The target is the phosphonate metabolism protein PhnG from Pseudomonadota.

Target sequence: MTPTQRHRVLALTPHTRLLSVWQTLGIQTSHRCVRGPETGMAMVRGRMGGSGSAFNLGEMTLTRASVMLEDGSLGHGWVAGRDQDQAELIALIDACARHESWARRIDTELVEPLAQALEEERAQASRQAAATRVDFFTMVRGE

Starting minibinder sequence: SSRDWVQRMAKEAIQIIQKYAERIRAAGGALSDEELDDMLDEMWEEMLEAMREMDEMEVRRELRRQ

Modelled complex:
Amino acid sequence: MTPTQRHRVLALTPHTRLLSVWQTLGIQTSHRCVRGPETGMAMVRGRMGGSGSAFNLGEMTLTRASVMLEDGSLGHGWVAGRDQDQAELIALIDACARHESWARRIDTELVEPLAQALEEERAQASRQAAATRVDFFTMVRGE
Amino acid sequence: SSRDWVQRMAKEAIQIIQKYAERIRAAGGALSDEELDDMLDEMWEEMLEAMREMDEMEVRRELRRQ
Repeated sequence: MTPTQRHRVLALTPHTRLLSVWQTLGIQTSHRCVRGPETGMAMVRGRMGGSGSAFNLGEMTLTRASVMLEDGSLGHGWVAGRDQDQAELIALIDACARHESWARRIDTELVEPLAQALEEERAQASRQAAATRVDFFTMVRGE
Repeated sequence: SSRDWVQRMAKEAIQIIQKYAERIRAAGGALSDEELDDMLDEMWEEMLEAMREMDEMEVRRELRRQ
């Protein structure tokens, strides 16, 4: 499993569920935040048609964190929104996954079960997922 | 500042979104639901990889200055 595939599953998982499953792995290590956790906002700007003026399309809120384990292993996490605990937890998991033995356990005991749960939830909420995709394609096509 | 890093990430994300928007337009509406899902997954993975690379480079640069 790639780091980006793992990150997507972790970011889509609610914080309390992610923390609960993470704790069952029993991985004992200390970490420190080397950056964040911190929340920031940016205006998404663009130009429409032949207008010479830039304008705002909306606001984007992101939260990020970077952590370092005692052995110097570095991990990064970020999420849409303001959940600083989630960004830090994702960063911790990312740092631990730099170690192959922990990465294997993380993939099989944490990420794969959560990915399956998310897929089952998507199947049950197919109308909502389809509506979200239609909204994205409308924005992409300029509608 | 905290605003500056979000703006750098947003600019990278916008460039990736525009790239995939052009691919979708070039397909002219011929993509199946499965093909659209695959392209969205690919776009998302590219965005995550770019963000991870930005974070890694920035943090390692900061640590070297210490």

Nothing here was measured experimentally: all structures and binding effects are computational predictions.

The first variant, I14→S/W44→M, appears in the model to improve binding to the target. In the binder's first helix, I14 rests against target V44, whereas serine uses its hydroxyl to hydrogen-bond to the backbone of target R45. In the second helix, W44 lies against target R8, and the slimmer, more flexible methionine keeps that contact while also reaching target L12. Either change could account for the gain. Both enter the parent sequence, the best design so far, on which each new variant is built and against which it is judged.

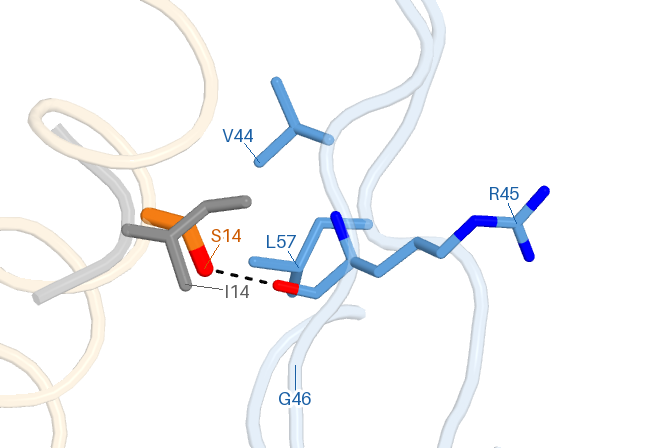
I14→S beside target V44, R45, G46 and L57, with the old side chain in gray, the new one in orange and target residues in blue. In every panel, a dashed line is a polar contact in that particular model; the description keeps to bonds found in a majority of the models.

For R52→Q/E62→L, the model expects binding to fall sharply. Binder R52, in the second helix, touches target P3 and forms a salt bridge with target D94, although it also sits near the like charge of target R98. Glutamine only grazes target P3 and T4. Farther along that helix, leucine still touches target R35 but cannot keep the salt bridge that E62 makes with it. Giving up these charge pairs with little in return may explain the drop, and the parent sequence stays.

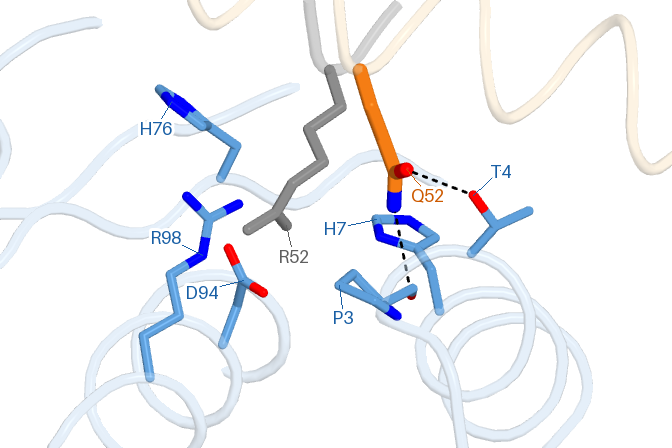
R52→Q with target P3, T4, H7, H76, D94 and R98.

The prediction flags S14→I/M44→A as a possible affinity loss. Isoleucine at binder position 14 touches target G46 but has no hydroxyl to offer the backbone of target R45. Alanine at position 44 is too short to keep methionine's contacts with target R8 and L12. The result supports keeping S14 and M44, though it again leaves their separate contributions unknown.

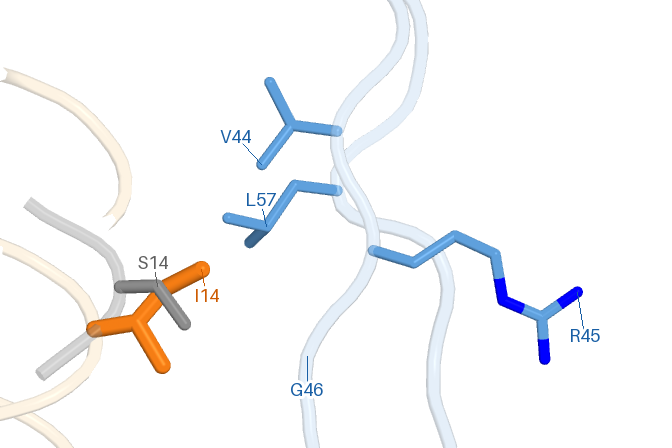
S14→I with target V44, R45, G46 and L57.

The binder with D37→Q/E62→V is predicted to roughly match the parent sequence. In the second helix, Q37 stays against target R122 but loses aspartate's salt bridge to target R133. Binder V62 gives up the bridge to target R35 and finds no lasting contact. Neither charge pair seems essential, which shifts suspicion for the earlier R52→Q/E62→L drop toward the glutamine. Neither mutation is kept.

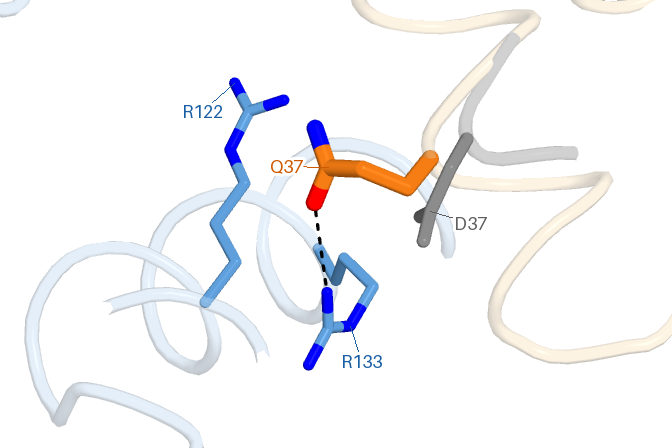
D37→Q with target R122 and R133.

The complex between the target and the L36→M/R52→H variant is modelled as about as tight as that of the parent sequence. Methionine at binder position 36, in the second helix, loses leucine's contact with target R133. H52 gives up the salt bridge to target D94, but lies against target H76 and R98 and hydrogen-bonds to the latter. A mostly uncharged ring may suit the neighborhood of an arginine well enough to offset the lost bridge. The parent sequence is unchanged.

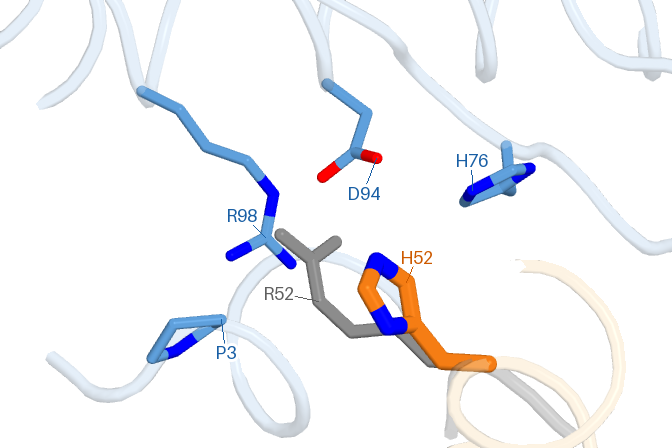
R52→H with target P3, H76, D94 and R98.

Should V6→P/M51→A be adopted, the target is expected to be held more tightly. Binder P6 keeps valine's contacts with target G40 and M41 but not A42. Proline usually disrupts helices, yet is often tolerated near their start, as it is here. In the second helix, A51 lets go of target L62 while still touching target W78, and binder M54 now meets that tryptophan too. A smaller residue may let the helix settle against W78, though the gain could equally come from proline. Both mutations join the parent sequence.

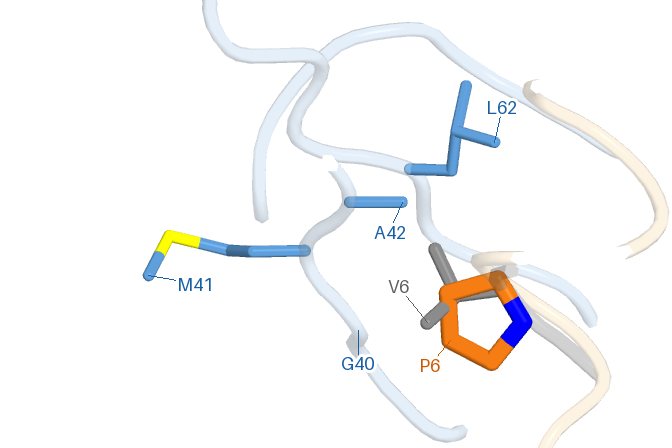
V6→P with target G40, M41, A42 and L62.

M9→I/I17→M appears to have no real effect on predicted binding. Both positions lie in the binder's first helix. I9 covers target L62 and W78 just as methionine does, so this hydrophobic patch seems to accept either shape. Position 17 is peripheral, brushing target V44 before the mutation and target F136 after it. The parent sequence is retained.

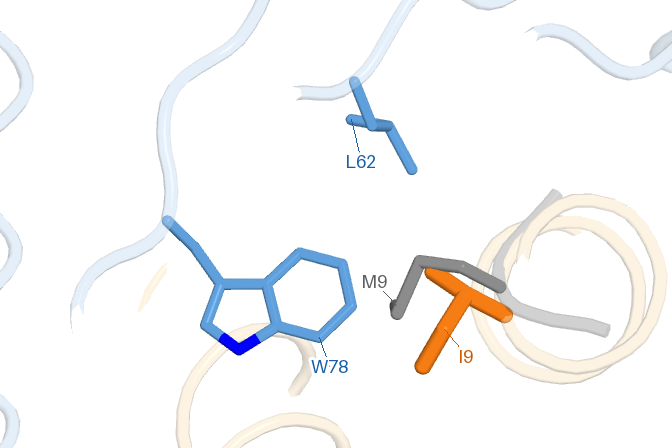
M9→I with target L62 and W78.

For M9→R/R52→Q, the model expects a steep fall in binding. Binder R9 still touches target L62, but leaves W78 and brings a positive charge close to target R35 and R64, a poor match for both the hydrophobic patch and its rim. Binder Q52 hydrogen-bonds to target T4 and the backbone of P3 instead of pairing with D94. The likely repulsion at position 9 is a ready explanation, but glutamine at 52 has now featured in another large loss and may share the blame. Both are discarded.

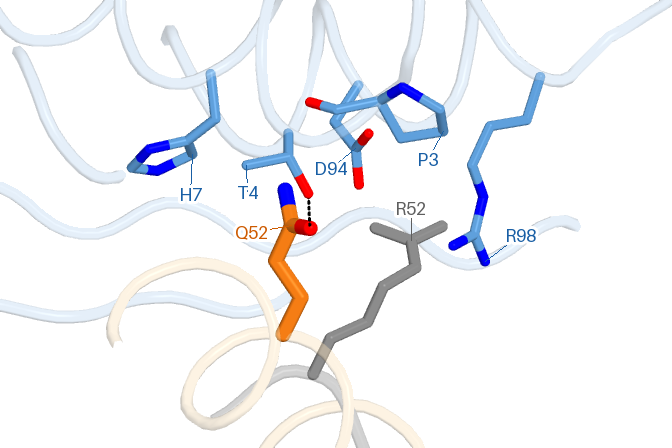
R52→Q with target P3, T4, H7, D94 and R98.

A13→Q/L48→M draws a flag for a possible large loss of predicted affinity. In the first helix, A13 sits against target M60, a contact the longer, polar glutamine does not sustain. In the second, M48 keeps leucine's contacts with target H7 and R8 but loses T4. Binder W5 and M9 also come away from target W78. These local changes look modest for such a drop, so a disturbed fit of the first helix is one possible reading. The parent sequence stands.

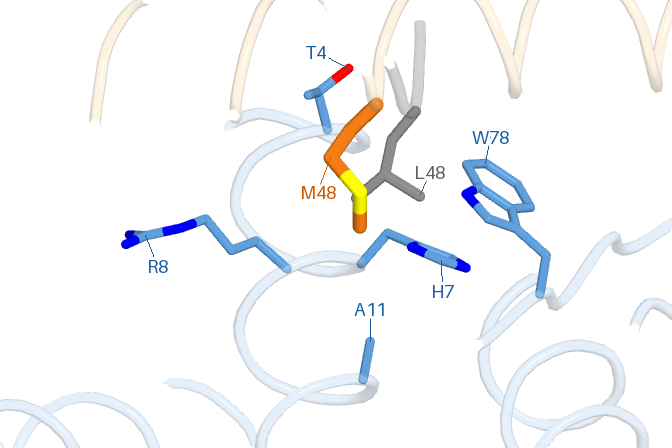
L48→M with target T4, H7, R8, A11 and W78.

The binder with M9→I/R52→V is expected to perform about as well as the parent sequence. I9 again preserves the packing against target L62 and W78. Binder V52 cannot pair with target D94, but it removes the like charge near target R98 and nestles against target H7 and H76. Both valine and histidine reach H76 and glutamine does not, which hints that packing there can substitute for the salt bridge. Neither mutation is carried forward.

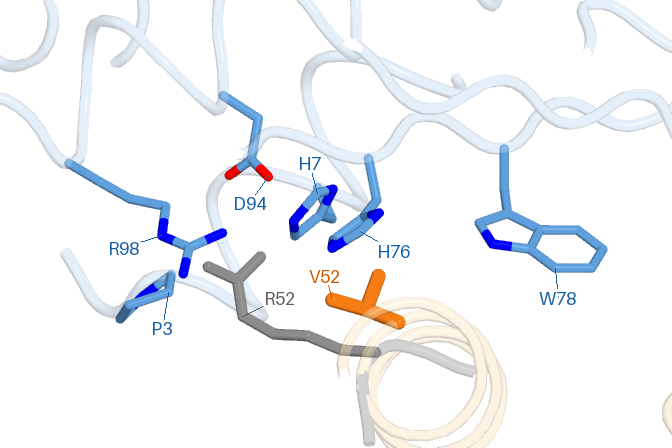
R52→V with target P3, H7, H76, W78, D94 and R98.

The complex with the L48→K/R52→Y variant is predicted to be far weaker than with the parent sequence. Binder Y52 looks well placed, lying against target P3, H76 and W78 and hydrogen-bonding to D94 and R98. Binder K48, however, keeps only target T4 and loses H7 and R8, while the first helix loses touch with target W78 and M60. Lysine is a plausible culprit, since it puts a charge where leucine packs beside an arginine, but tyrosine is not cleared. A well-connected side chain does not guarantee a better complex, and the pair is dropped.

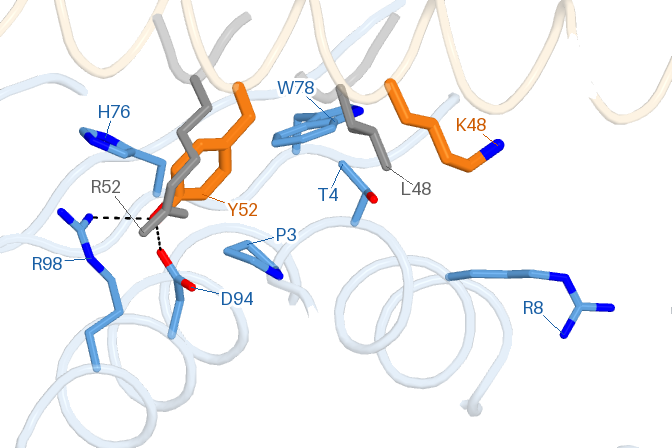
R52→Y/L48→K with target P3, T4, R8, H76, W78, D94 and R98.

Should Q7→D/D41→F be adopted, the model has the target held much more weakly. Position 7, in the binder's first helix, only skims the target with either side chain. D41, in the second helix, forms salt bridges with target R8 and R122. Phenylalanine touches both and adds target L12, but cannot balance their charge. Losing the acid between these arginines is the likelier cause, and the parent sequence keeps Q7 and D41.

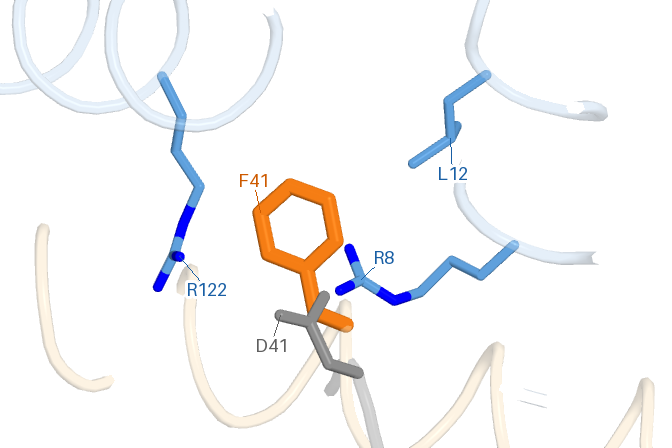
D41→F with target R8, L12 and R122.

R52→W/D55→S appears to improve predicted binding. Binder W52 lays its ring against target H76 and R98 and hydrogen-bonds to target D94, engaging that acid without placing a positive charge beside R98. One helical turn on, S55 gives up aspartate's salt bridge to target R35 but keeps the contact with H76 and the hydrogen bond to W78. The backbone of binder A51 also gains a hydrogen bond to target W78. A large ring and a small polar neighbor may fit this surface well together, and both enter the parent sequence.

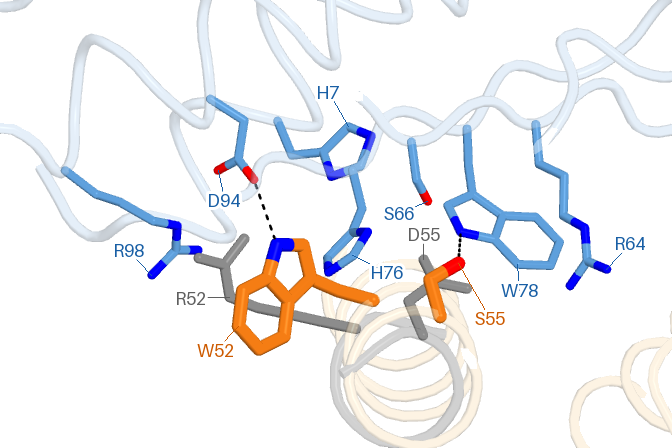
D55→S/R52→W with target H7, R64, S66, H76, W78, D94 and R98.

For S1→D/A51→G, the model expects binding to fall drastically, and it cannot place the binder on the target with confidence. S1, at the binder's free end, has no stable target contact to lose. A51 both touches target W78 and hydrogen-bonds to it through the backbone. Glycine removes the methyl group and tends to loosen helices, making it the stronger suspect, although there is no reliable structure to check this against. The variant is set aside.

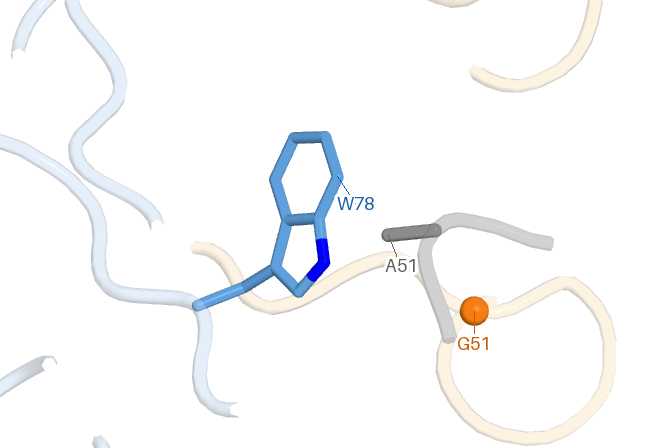
A51→G with target W78, with the variant laid onto the parent sequence's pose.

The prediction flags M9→I/E56→Q as probably neutral for affinity. I9 once more sits against target L62 and W78. In the second helix, Q56 preserves glutamate's hydrogen bond to target H76 and also packs against it, suggesting that this position does not need a charge. The parent sequence remains as it is.

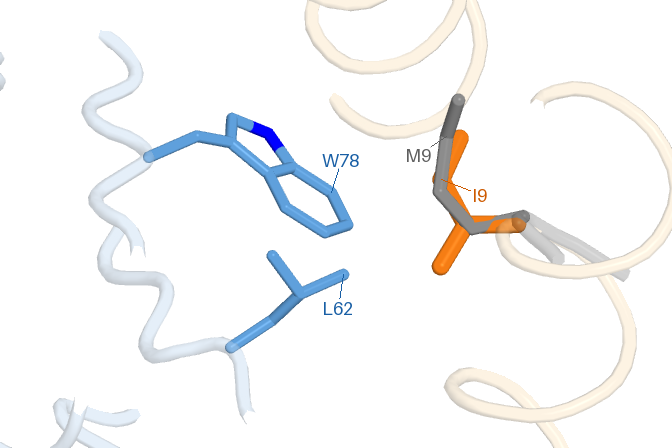
M9→I with target L62 and W78.

The binder with M9→I/S55→D is predicted to underperform the parent sequence. D55 regains the salt bridge to target R35 and hydrogen-bonds to target H76 and W78, but the binder shifts on the target. I9 loses target L62, binder S14 loses its bond to target R45, and binder D41 no longer packs against target R8. Since M9→I is tolerated in the other variants that carry it, aspartate is the likelier cause. Alongside W52, its local gains may come at the expense of the overall fit, so S55 stays.

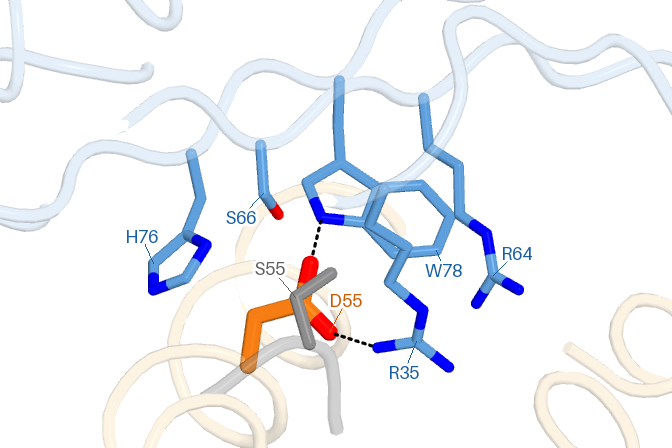
S55→D with target R35, R64, S66, H76 and W78.

The best design overall is therefore the parent sequence carrying V6→P/I14→S/W44→M/M51→A/R52→W/D55→S. It is predicted to bind far better than the starting design, and its interface is modelled with confidence.

Final sequence: SSRDWPQRMAKEASQIIQKYAERIRAAGGALSDEELDDMLDEMMEEMLEAAWEMSEMEVRRELRRQ

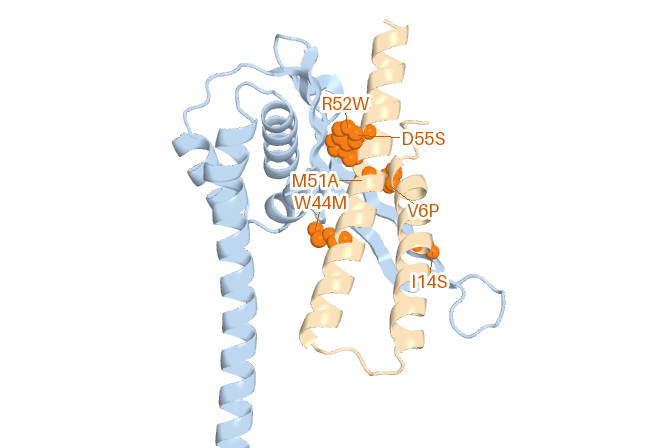
The whole final complex, with the target in pale blue, the binder in pale orange and the side chains that differ from the start as orange spheres.

The predictions favor a binder that covers the target's strands around L62 and W78 with hydrophobic side chains: W5, methionine or isoleucine at 9, A51 and M54. Along the first helix they favor P6 against target G40 and M41, a small A13 against target M60, and S14 bonded to the backbone of target R45. Against the target's first helix, they favor M44 and L48 for packing and an acid at 41 between target R8 and R122, with binder E45 also pairing with R8. Around target H76, D94 and R98, the preferred combination is W52 with a small, neutral S55, supported by a hydrogen-bonding side chain at 56. Binder E58 pairs with target R35 and R64, while the salt bridges from positions 37 and 62 seem dispensable.

The predictions disfavor variants with a positive charge at binder position 9 or 48, phenylalanine in place of the acid at 41, glutamine at 13 or 52, glycine at 51, or aspartate at 55 alongside W52. Because every mutation is tested with a partner, these preferences for individual positions remain inferences.